Nanobody designs against a Flavihumibacter cupin type-2 domain-containing protein

Target (possibly one domain of the protein): MLHLNDIPAKEFLPGLFGKMLHGESSTLGVWEIRKGAVIPEHSHVNEQITYITEGELQMTIGGKTTVFGPGNVQVIPPNVPHSGLALTDCRVIDSWTPVREAYR

Starting nanobody (both chains numbered sequentially, without an antibody numbering scheme): QVQLVETGGGLVQAGGSLRLSCATSGFINSNNFLGWYRQAPGKERELVASILGETKTIYADSVKGRFTISRDNAKNTISLEMNSLKPDDTAVYYCNIARLGPNMSNNWGQGTQVTVSS

Predicted starting complex, target first:
Amino acid sequence: MLHLNDIPAKEFLPGLFGKMLHGESSTLGVWEIRKGAVIPEHSHVNEQITYITEGELQMTIGGKTTVFGPGNVQVIPPNVPHSGLALTDCRVIDSWTPVREAYR
Amino acid sequence: QVQLVETGGGLVQAGGSLRLSCATSGFINSNNFLGWYRQAPGKERELVASILGETKTIYADSVKGRFTISRDNAKNTISLEMNSLKPDDTAVYYCNIARLGPNMSNNWGQGTQVTVSS
């Protein structure tokens, strides 16, 4: 059993601090995102499920821009382009299936 | 591993101008995400300006209309033209190059001091 506090955070992009847990089939990411941080448009083969637990995160998914707040959840299908802009400090939980190799 | 070296910082009076430059050891292309960030004493690092992909730019509200980010792919440089400088612009300025994807990277320079006197 792991505690989140025992997992060191890494700054994957400017202002995007993540803790990653990799299983055999999936990755769970726990993000702390600083206000103003930009998540550039990208895509990946992994299906992503995004859960906003705190803050307001503006996301563009498949060309549609929406502001996500606490409690909002979203499935991002494989290969769908998406980007983000943190309007406040945010806390976000992502899952990826299969494992998100780029974050290992 | 991409290395970044910032130049062009210094002391300038309010209302003045500076041009920051960031030399990179790697090629700059459309897969890179480019930015200038700054950190004042006692504050967190904040975005100043970024170039997303080929042509999209983002500026912090506090610098819009005064600062311009640009890139020169042939010289592998990223520049920040700063005009109408204010004392509140005093900070260490950092260049950043990042890439998302299978070959993820996130690289920072060592920073250059900009001091704006009243």

All structures were computed rather than measured, and every verdict on binding was likewise a prediction.

Design 1. The starting nanobody, serving as the template, received F33→E in CDR1 and M104→L in CDR3, and the result ranked far lower. No reliable pose emerged. Binder F33 had rested on target P40, and M104 on target F12, L13 and Y103. Leucine kept the nonpolar character of its position, whereas glutamate brought a charge to a proline contact, making it the likelier cause. The template was kept.

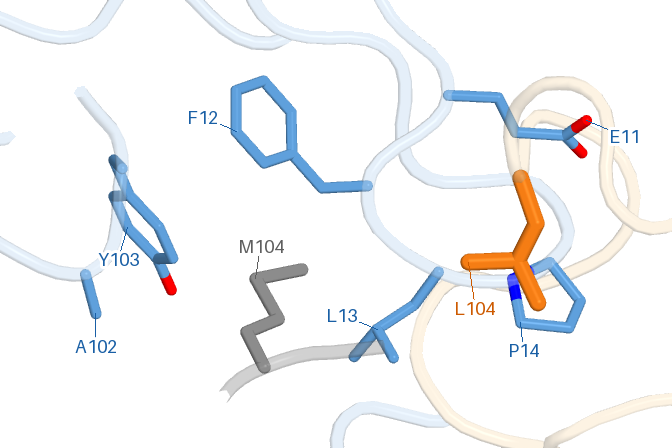
M104→L laid onto the template's pose near target F12, L13 and Y103, with the old side chain gray, the new one orange and target residues blue. Throughout, dashed lines are the polar contacts of just the one model drawn; the text follows the consensus of the predictions, so the two can differ.

Design 2. The CDR3 substitutions G101→Y and P102→V were computed to be strongly unfavorable and were dropped. Both original residues had only grazed target A102, so their contacts did not explain why the variant lacked a dependable pose. Glycine permits unusual backbone angles and proline restricts them, so replacing both may have reshaped the loop.

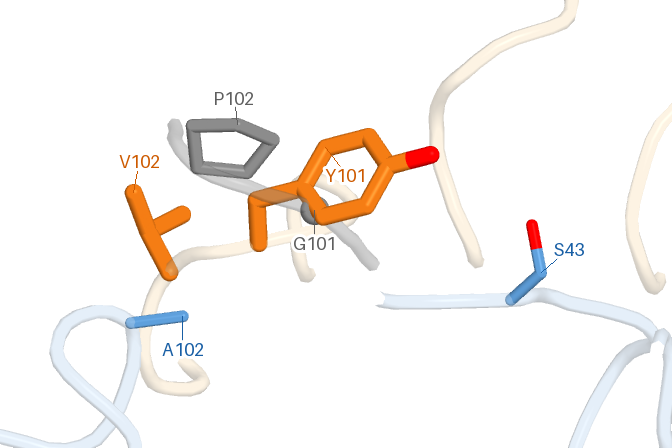
G101→Y and P102→V with target S43 and A102.

Design 3. Combining N29→D (CDR1), L52→Y and I58→V (CDR2), and L100→M (CDR3) gave a design that ranked higher and became the template. Binder M100 kept leucine's contacts with target L13 and H42 and also reached P40, plausibly through its longer, flexible side chain. Binder Y52 lay against target P40, where L52 had met V38. Binder V58 stayed on target V38, and position 29 remained out of steady contact. Elsewhere, binder F33 added target P14 and V38, K56 formed a salt bridge with target E41, and M104 lost target F12. Fuller packing around target P40 may have helped, but no substitution was isolated.

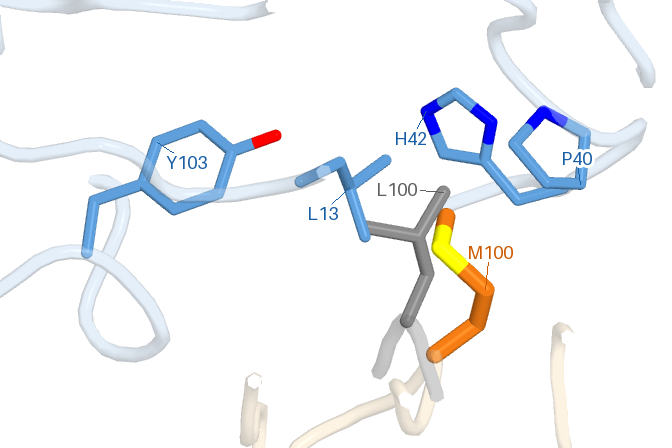
L100→M with target L13, P40, H42 and Y103.

Design 4. With S50→W in CDR2 and G101→I in CDR3, the design ranked far below the template, which stayed in place. The complex could not be modelled with confidence. Binder S50 had brushed target V38, and G101 target A102. Such light contact need not mean spare room: tryptophan may have crowded the interface, or the branched isoleucine may have strained the loop.

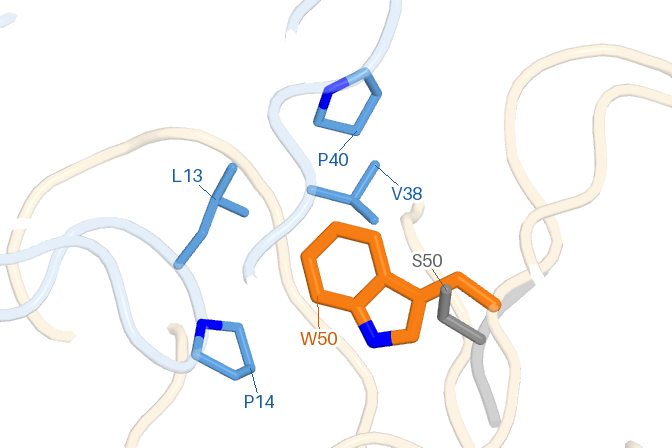
S50→W with target L13, P14, V38 and P40.

Design 5. F33→Y, Y52→Q, G101→D and M104→F together ranked lower and were not adopted. The pose shifted. Binder Y33 held target P40 and gained L13 but left P14 and V38. Binder Q52 stayed on target P40 and hydrogen-bonded to the E41 backbone, while D101 only skimmed target F12 and A102. Binder F104 had no steady contact, where methionine had met target L13, A102 and Y103, perhaps because a rigid ring fitted poorly. Binder M100 traded target P40 and H42 for L16 and Y103, L47 gained target V38, and E44 lost its salt bridge to target R34. The new contacts apparently did not offset the losses.

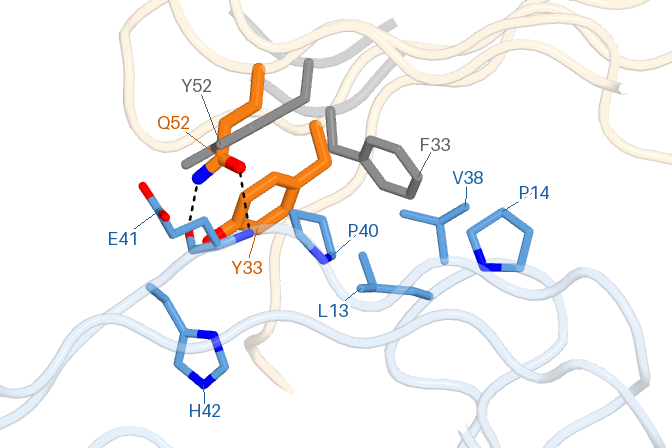
F33→Y and Y52→Q with target L13, P14, V38, P40 and E41.

Design 6. The set F33→Y, Y52→N and A98→I was computed to be highly unfavorable and was discarded. It yielded no trustworthy pose. Binder F33 had covered target P14, V38 and P40, and Y52 had shared P40. The short, polar asparagine may have left that proline less covered. In CDR3, A98 had sat just within reach of target L13 and P14, where isoleucine may have been too bulky.

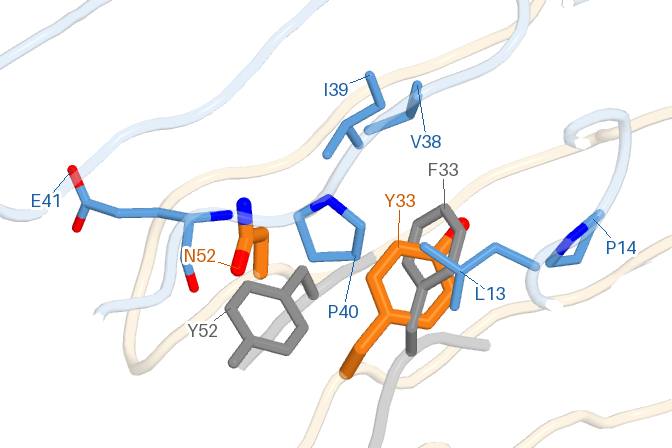
F33→Y and Y52→N with target P14, V38, P40 and E41.

Design 7. A variant carrying F33→E, G101→Y and N106→I ranked much lower, leaving the template unchanged. Its placement on the target was uncertain. Binder N106, in CDR3, had hydrogen-bonded to the backbone of target E11 and leaned on F12, and an isoleucine side chain could not supply that bond. The charge at binder position 33 and the loss of G101 were also plausible causes.

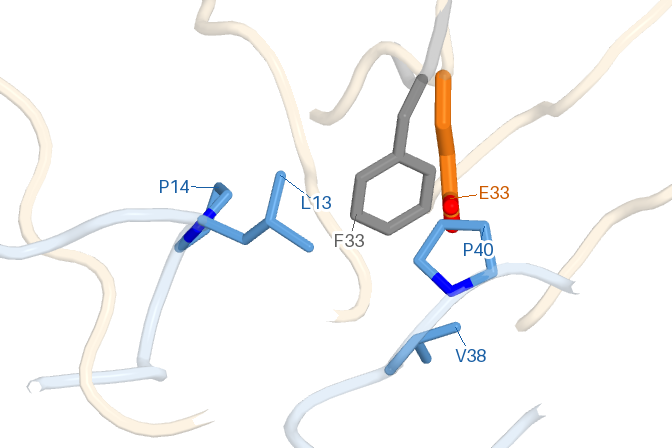
F33→E laid onto the template's pose near target L13, P14, V38 and P40.

Design 8. Pairing F33→E with the reversion M100→L was computed to be very unfavorable, and neither was kept. No convincing pose was found. Binder M100 had spanned target L13, P40 and H42, but leucine had supported a pose in the starting design. Suspicion therefore fell mainly on glutamate, since burying a carboxylate against target P14, V38 and P40 would strip its water without providing a partner.

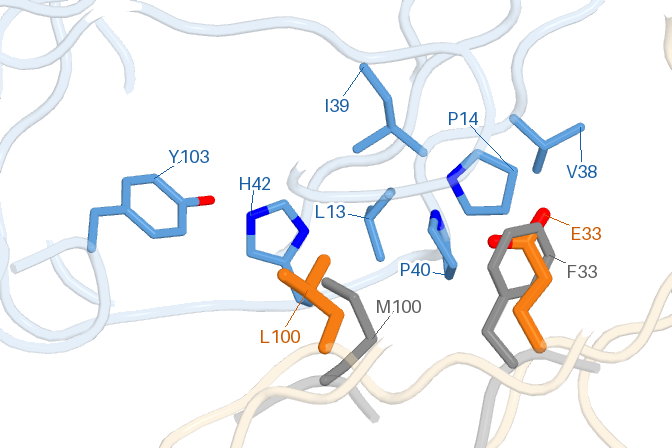
M100→L and F33→E with target L13, P14, V38, P40 and H42.

Design 9. F33→E, M100→F and N106→L also ranked far lower and were set aside. The model could not settle on a pose. Phenylalanine might not have fitted where binder M100 lay among target L13, P40 and H42, and leucine removed the amide that bonded to the target E11 backbone. With binder E33 present, neither could be judged separately.

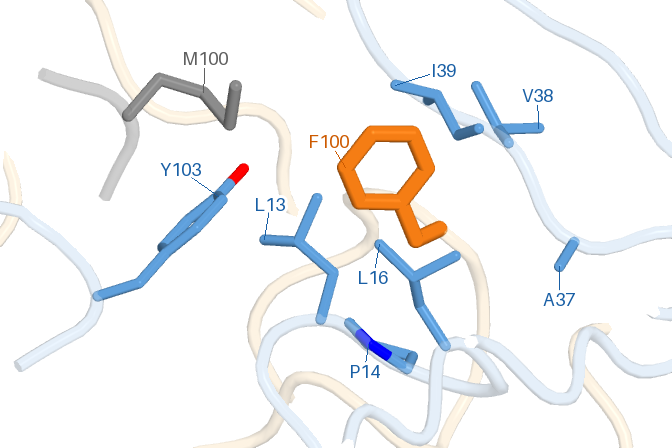
M100→F laid onto the template's pose near target L13, P14, L16 and V38.

Design 10. The substitutions F33→M and N96→I produced a much lower-ranking design, and the template stood. There was no reliable pose to inspect. Binder F33 and the CDR3 residue N96 had both pressed on target P14. Methionine preserved a nonpolar side chain, while isoleucine added a branch close to the backbone, which may have disturbed the fit around that proline.

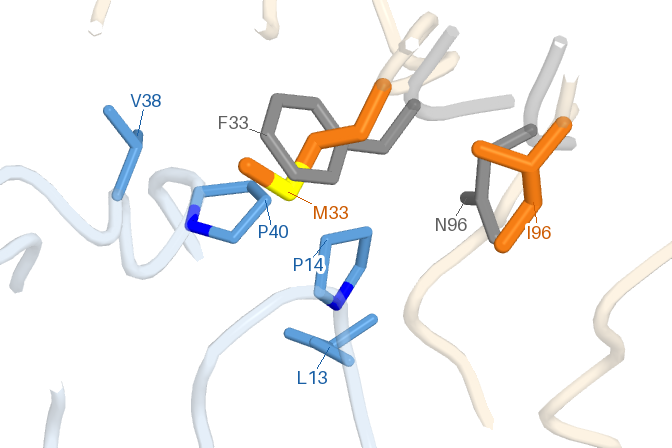
F33→M and N96→I with target L13, P14, V38 and P40.

Design 11. Y52→F, S105→T and N106→G were together computed to be strongly unfavorable and were not carried forward. Binder F52 still packed against target P40, so that contact did not need the hydroxyl. Binder T105 lost serine's faint touch on target F12, and M104 lost target A102. Binder G106 barely reached target F12 and gave up the hydrogen bond to the E11 backbone, probably the costliest change.

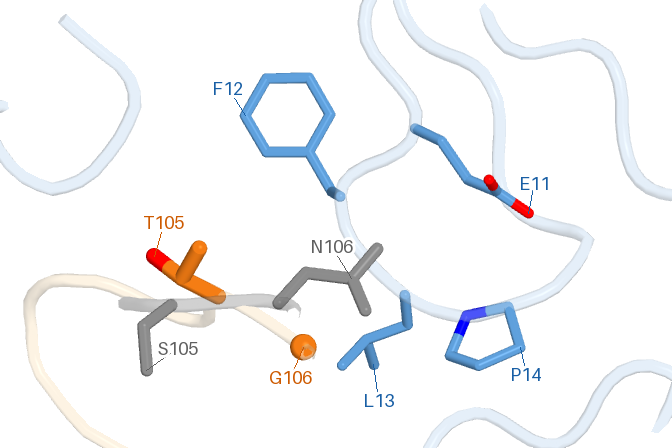
N106→G and S105→T with target E11, F12, L13 and P14.

Design 12. With F33→M, E54→R and V58→I, the design ranked higher and replaced the template. Binder M33 kept target V38 and P40 and exchanged P14 for L13. In CDR2, R54 made no steady contact, like the glutamate before it, and I58 only brushed target G36, V38 and L85. Binder L47 gained target G36, A98 settled onto target P14, and Y52 moved from target P40 to V38. The salt bridge from binder K56 to target E41 disappeared, as did the contact of M104 with target A102. The gain may have come from this repacking, and methionine's acceptance here pointed toward N96→I as the problem in design 10.

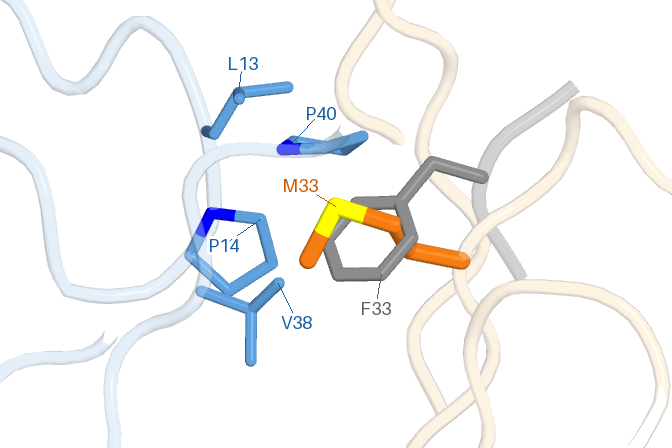
F33→M with target L13, P14, V38 and P40.

Design 13. M33→E, M100→L, P102→E and M104→I ranked far lower as a group and were rejected. No credible pose remained. The three binder methionines had together covered target F12, L13, V38, P40, H42 and Y103, while binder P102 had merely grazed target A102. As in every design with binder E33, a charge facing nonpolar surface was a likely cause, although it was never tested alone.

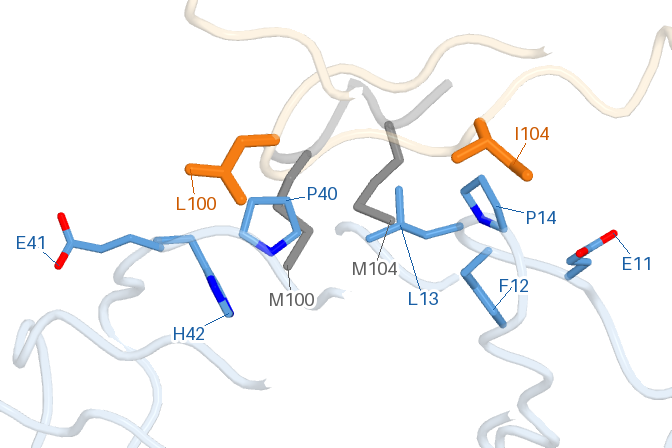
M104→I and M100→L laid onto the template's pose near target F12, L13, P40 and H42.

Design 14. The combination M33→Y, T55→G and M104→I ranked about level with the template, which was retained. Binder Y33 packed against target P14, V38 and P40, giving up L13, and hydrogen-bonded to the V38 backbone. Binder I104 preserved the contacts with target F12, L13 and Y103, and CDR2 position 55 stayed clear of the target. Tyrosine was thus tolerated in this setting, suggesting that its companion substitutions had weighed on designs 5 and 6.

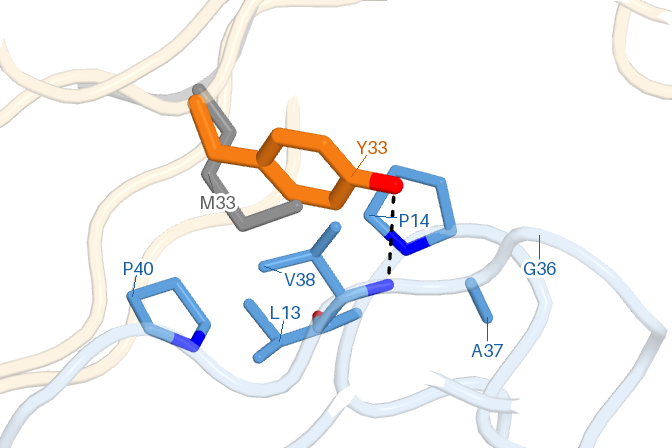
M33→Y with target L13, P14, V38 and P40.

Design 15. Three CDR3 substitutions, N96→T, G101→R and S105→N, were computed to be very unfavorable and were abandoned. Binder T96 lost target P14, N105 lost serine's light contact with target F12 and L13, and R101 only skimmed target E11, F12 and A102. The pose moved, bringing binder Y52, M100 and P102 onto target P40, Y103 and F12, respectively. It also broke the framework salt bridges from binder E44 to target R34 and from R45 to target E11, and pulled L47 off target G36. An altered CDR3 shape may have displaced the whole nanobody.

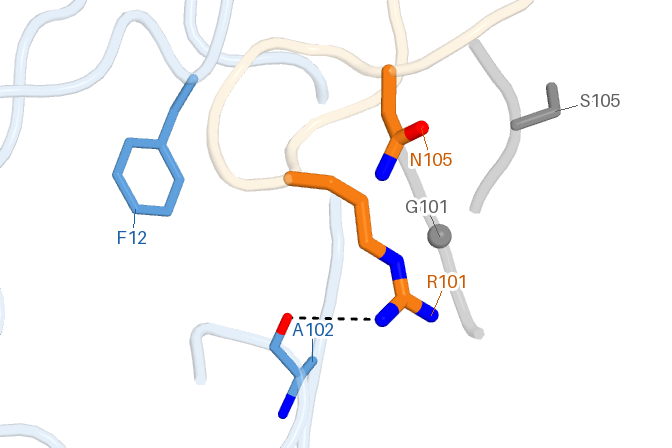
G101→R and S105→N with target F12 and A102, the old binder laid onto the new pose.

Design 16. After A98→P and R99→K in CDR3, the design ranked far lower, so the template was kept. Binder P98 still met target P14, and K99 lightly touched target F12 as well as L13. The pose shifted, however, so that target P14 gained binder M33, L47 and S50 but lost Y37. The salt bridges to target R34 and E11 broke again. Proline's constrained backbone may have redirected the loop.

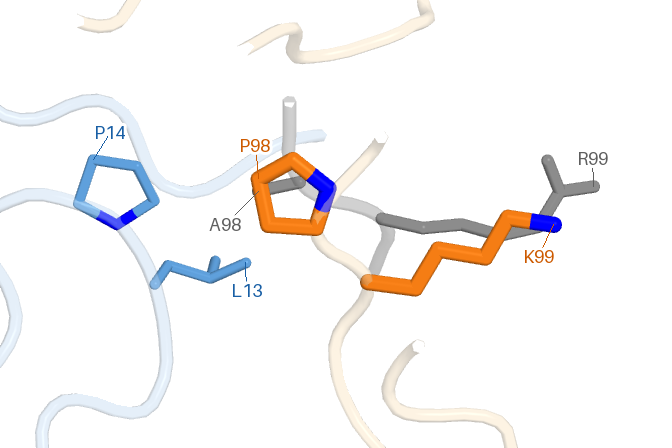
A98→P and R99→K with target L13 and P14.

Design 17. I58→V with M104→L was computed to be favorable and became the template. Binder V58 packed against target L85, which isoleucine had barely reached. Binder L104 kept target F12, L13 and Y103, supporting glutamate as the trouble in design 1. Binder M33 gained target P14, and Y52 returned from target V38 to P40. The smaller valine or the less flexible leucine may have improved the fit, but their shares were not separated.

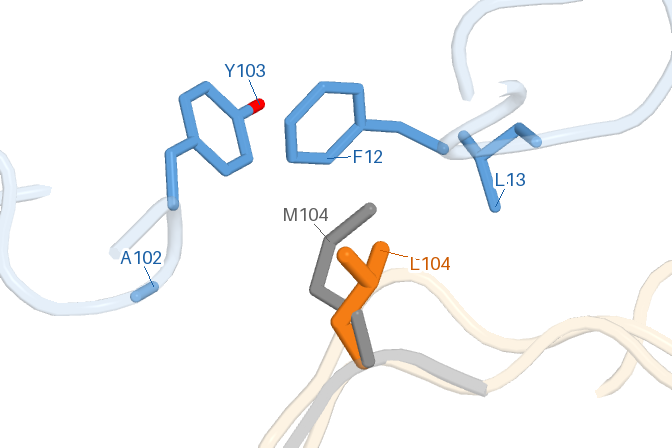
M104→L with target F12, L13, A102 and Y103.

Design 17 was the best overall, ranking far above the start with a confidently predicted interface. It carried N29→D, F33→M, L52→Y, E54→R, I58→V, L100→M and M104→L.

Final nanobody: QVQLVETGGGLVQAGGSLRLSCATSGFIDSNNMLGWYRQAPGKERELVASIYGRTKTVYADSVKGRFTISRDNAKNTISLEMNSLKPDDTAVYYCNIARMGPNLSNNWGQGTQVTVSS

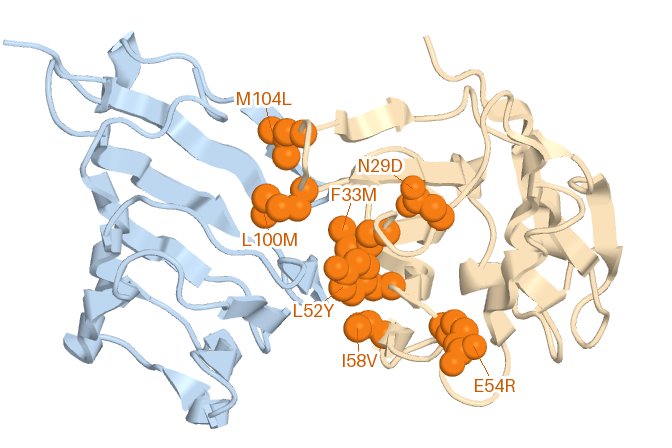
The final complex, with the target pale blue, the binder pale orange and side chains that differ from the start as orange spheres.

The predictions favored nonpolar cover for the target's F12, L13 and V38, on strands, and its loop prolines P14 and P40. Binder position 33 suited an uncharged side chain (methionine, phenylalanine or tyrosine) over target P14, V38 and P40, with Y52 beside P40 and the flexible M100 spanning target L13, P40 and H42. Position 104 accepted leucine, methionine or isoleucine against target F12, L13 and Y103. Position 58 took valine or isoleucine, ending with valine on target L85.

The predictions also favored keeping binder Y37, N96, the small A98 and W108 around target P14, and the N106 amide on the target E11 backbone. The framework contributed L47 on target G36 and salt bridges from binder E44, R45 and D61 to target R34, E11 and K35, respectively.

The change most clearly to avoid was glutamate at binder position 33. Every design that replaced binder N96, A98, G101, P102, S105 or N106 also ranked lower, as did those with W50 or F104. Because substitutions always came in groups, each of these preferences remained an inference.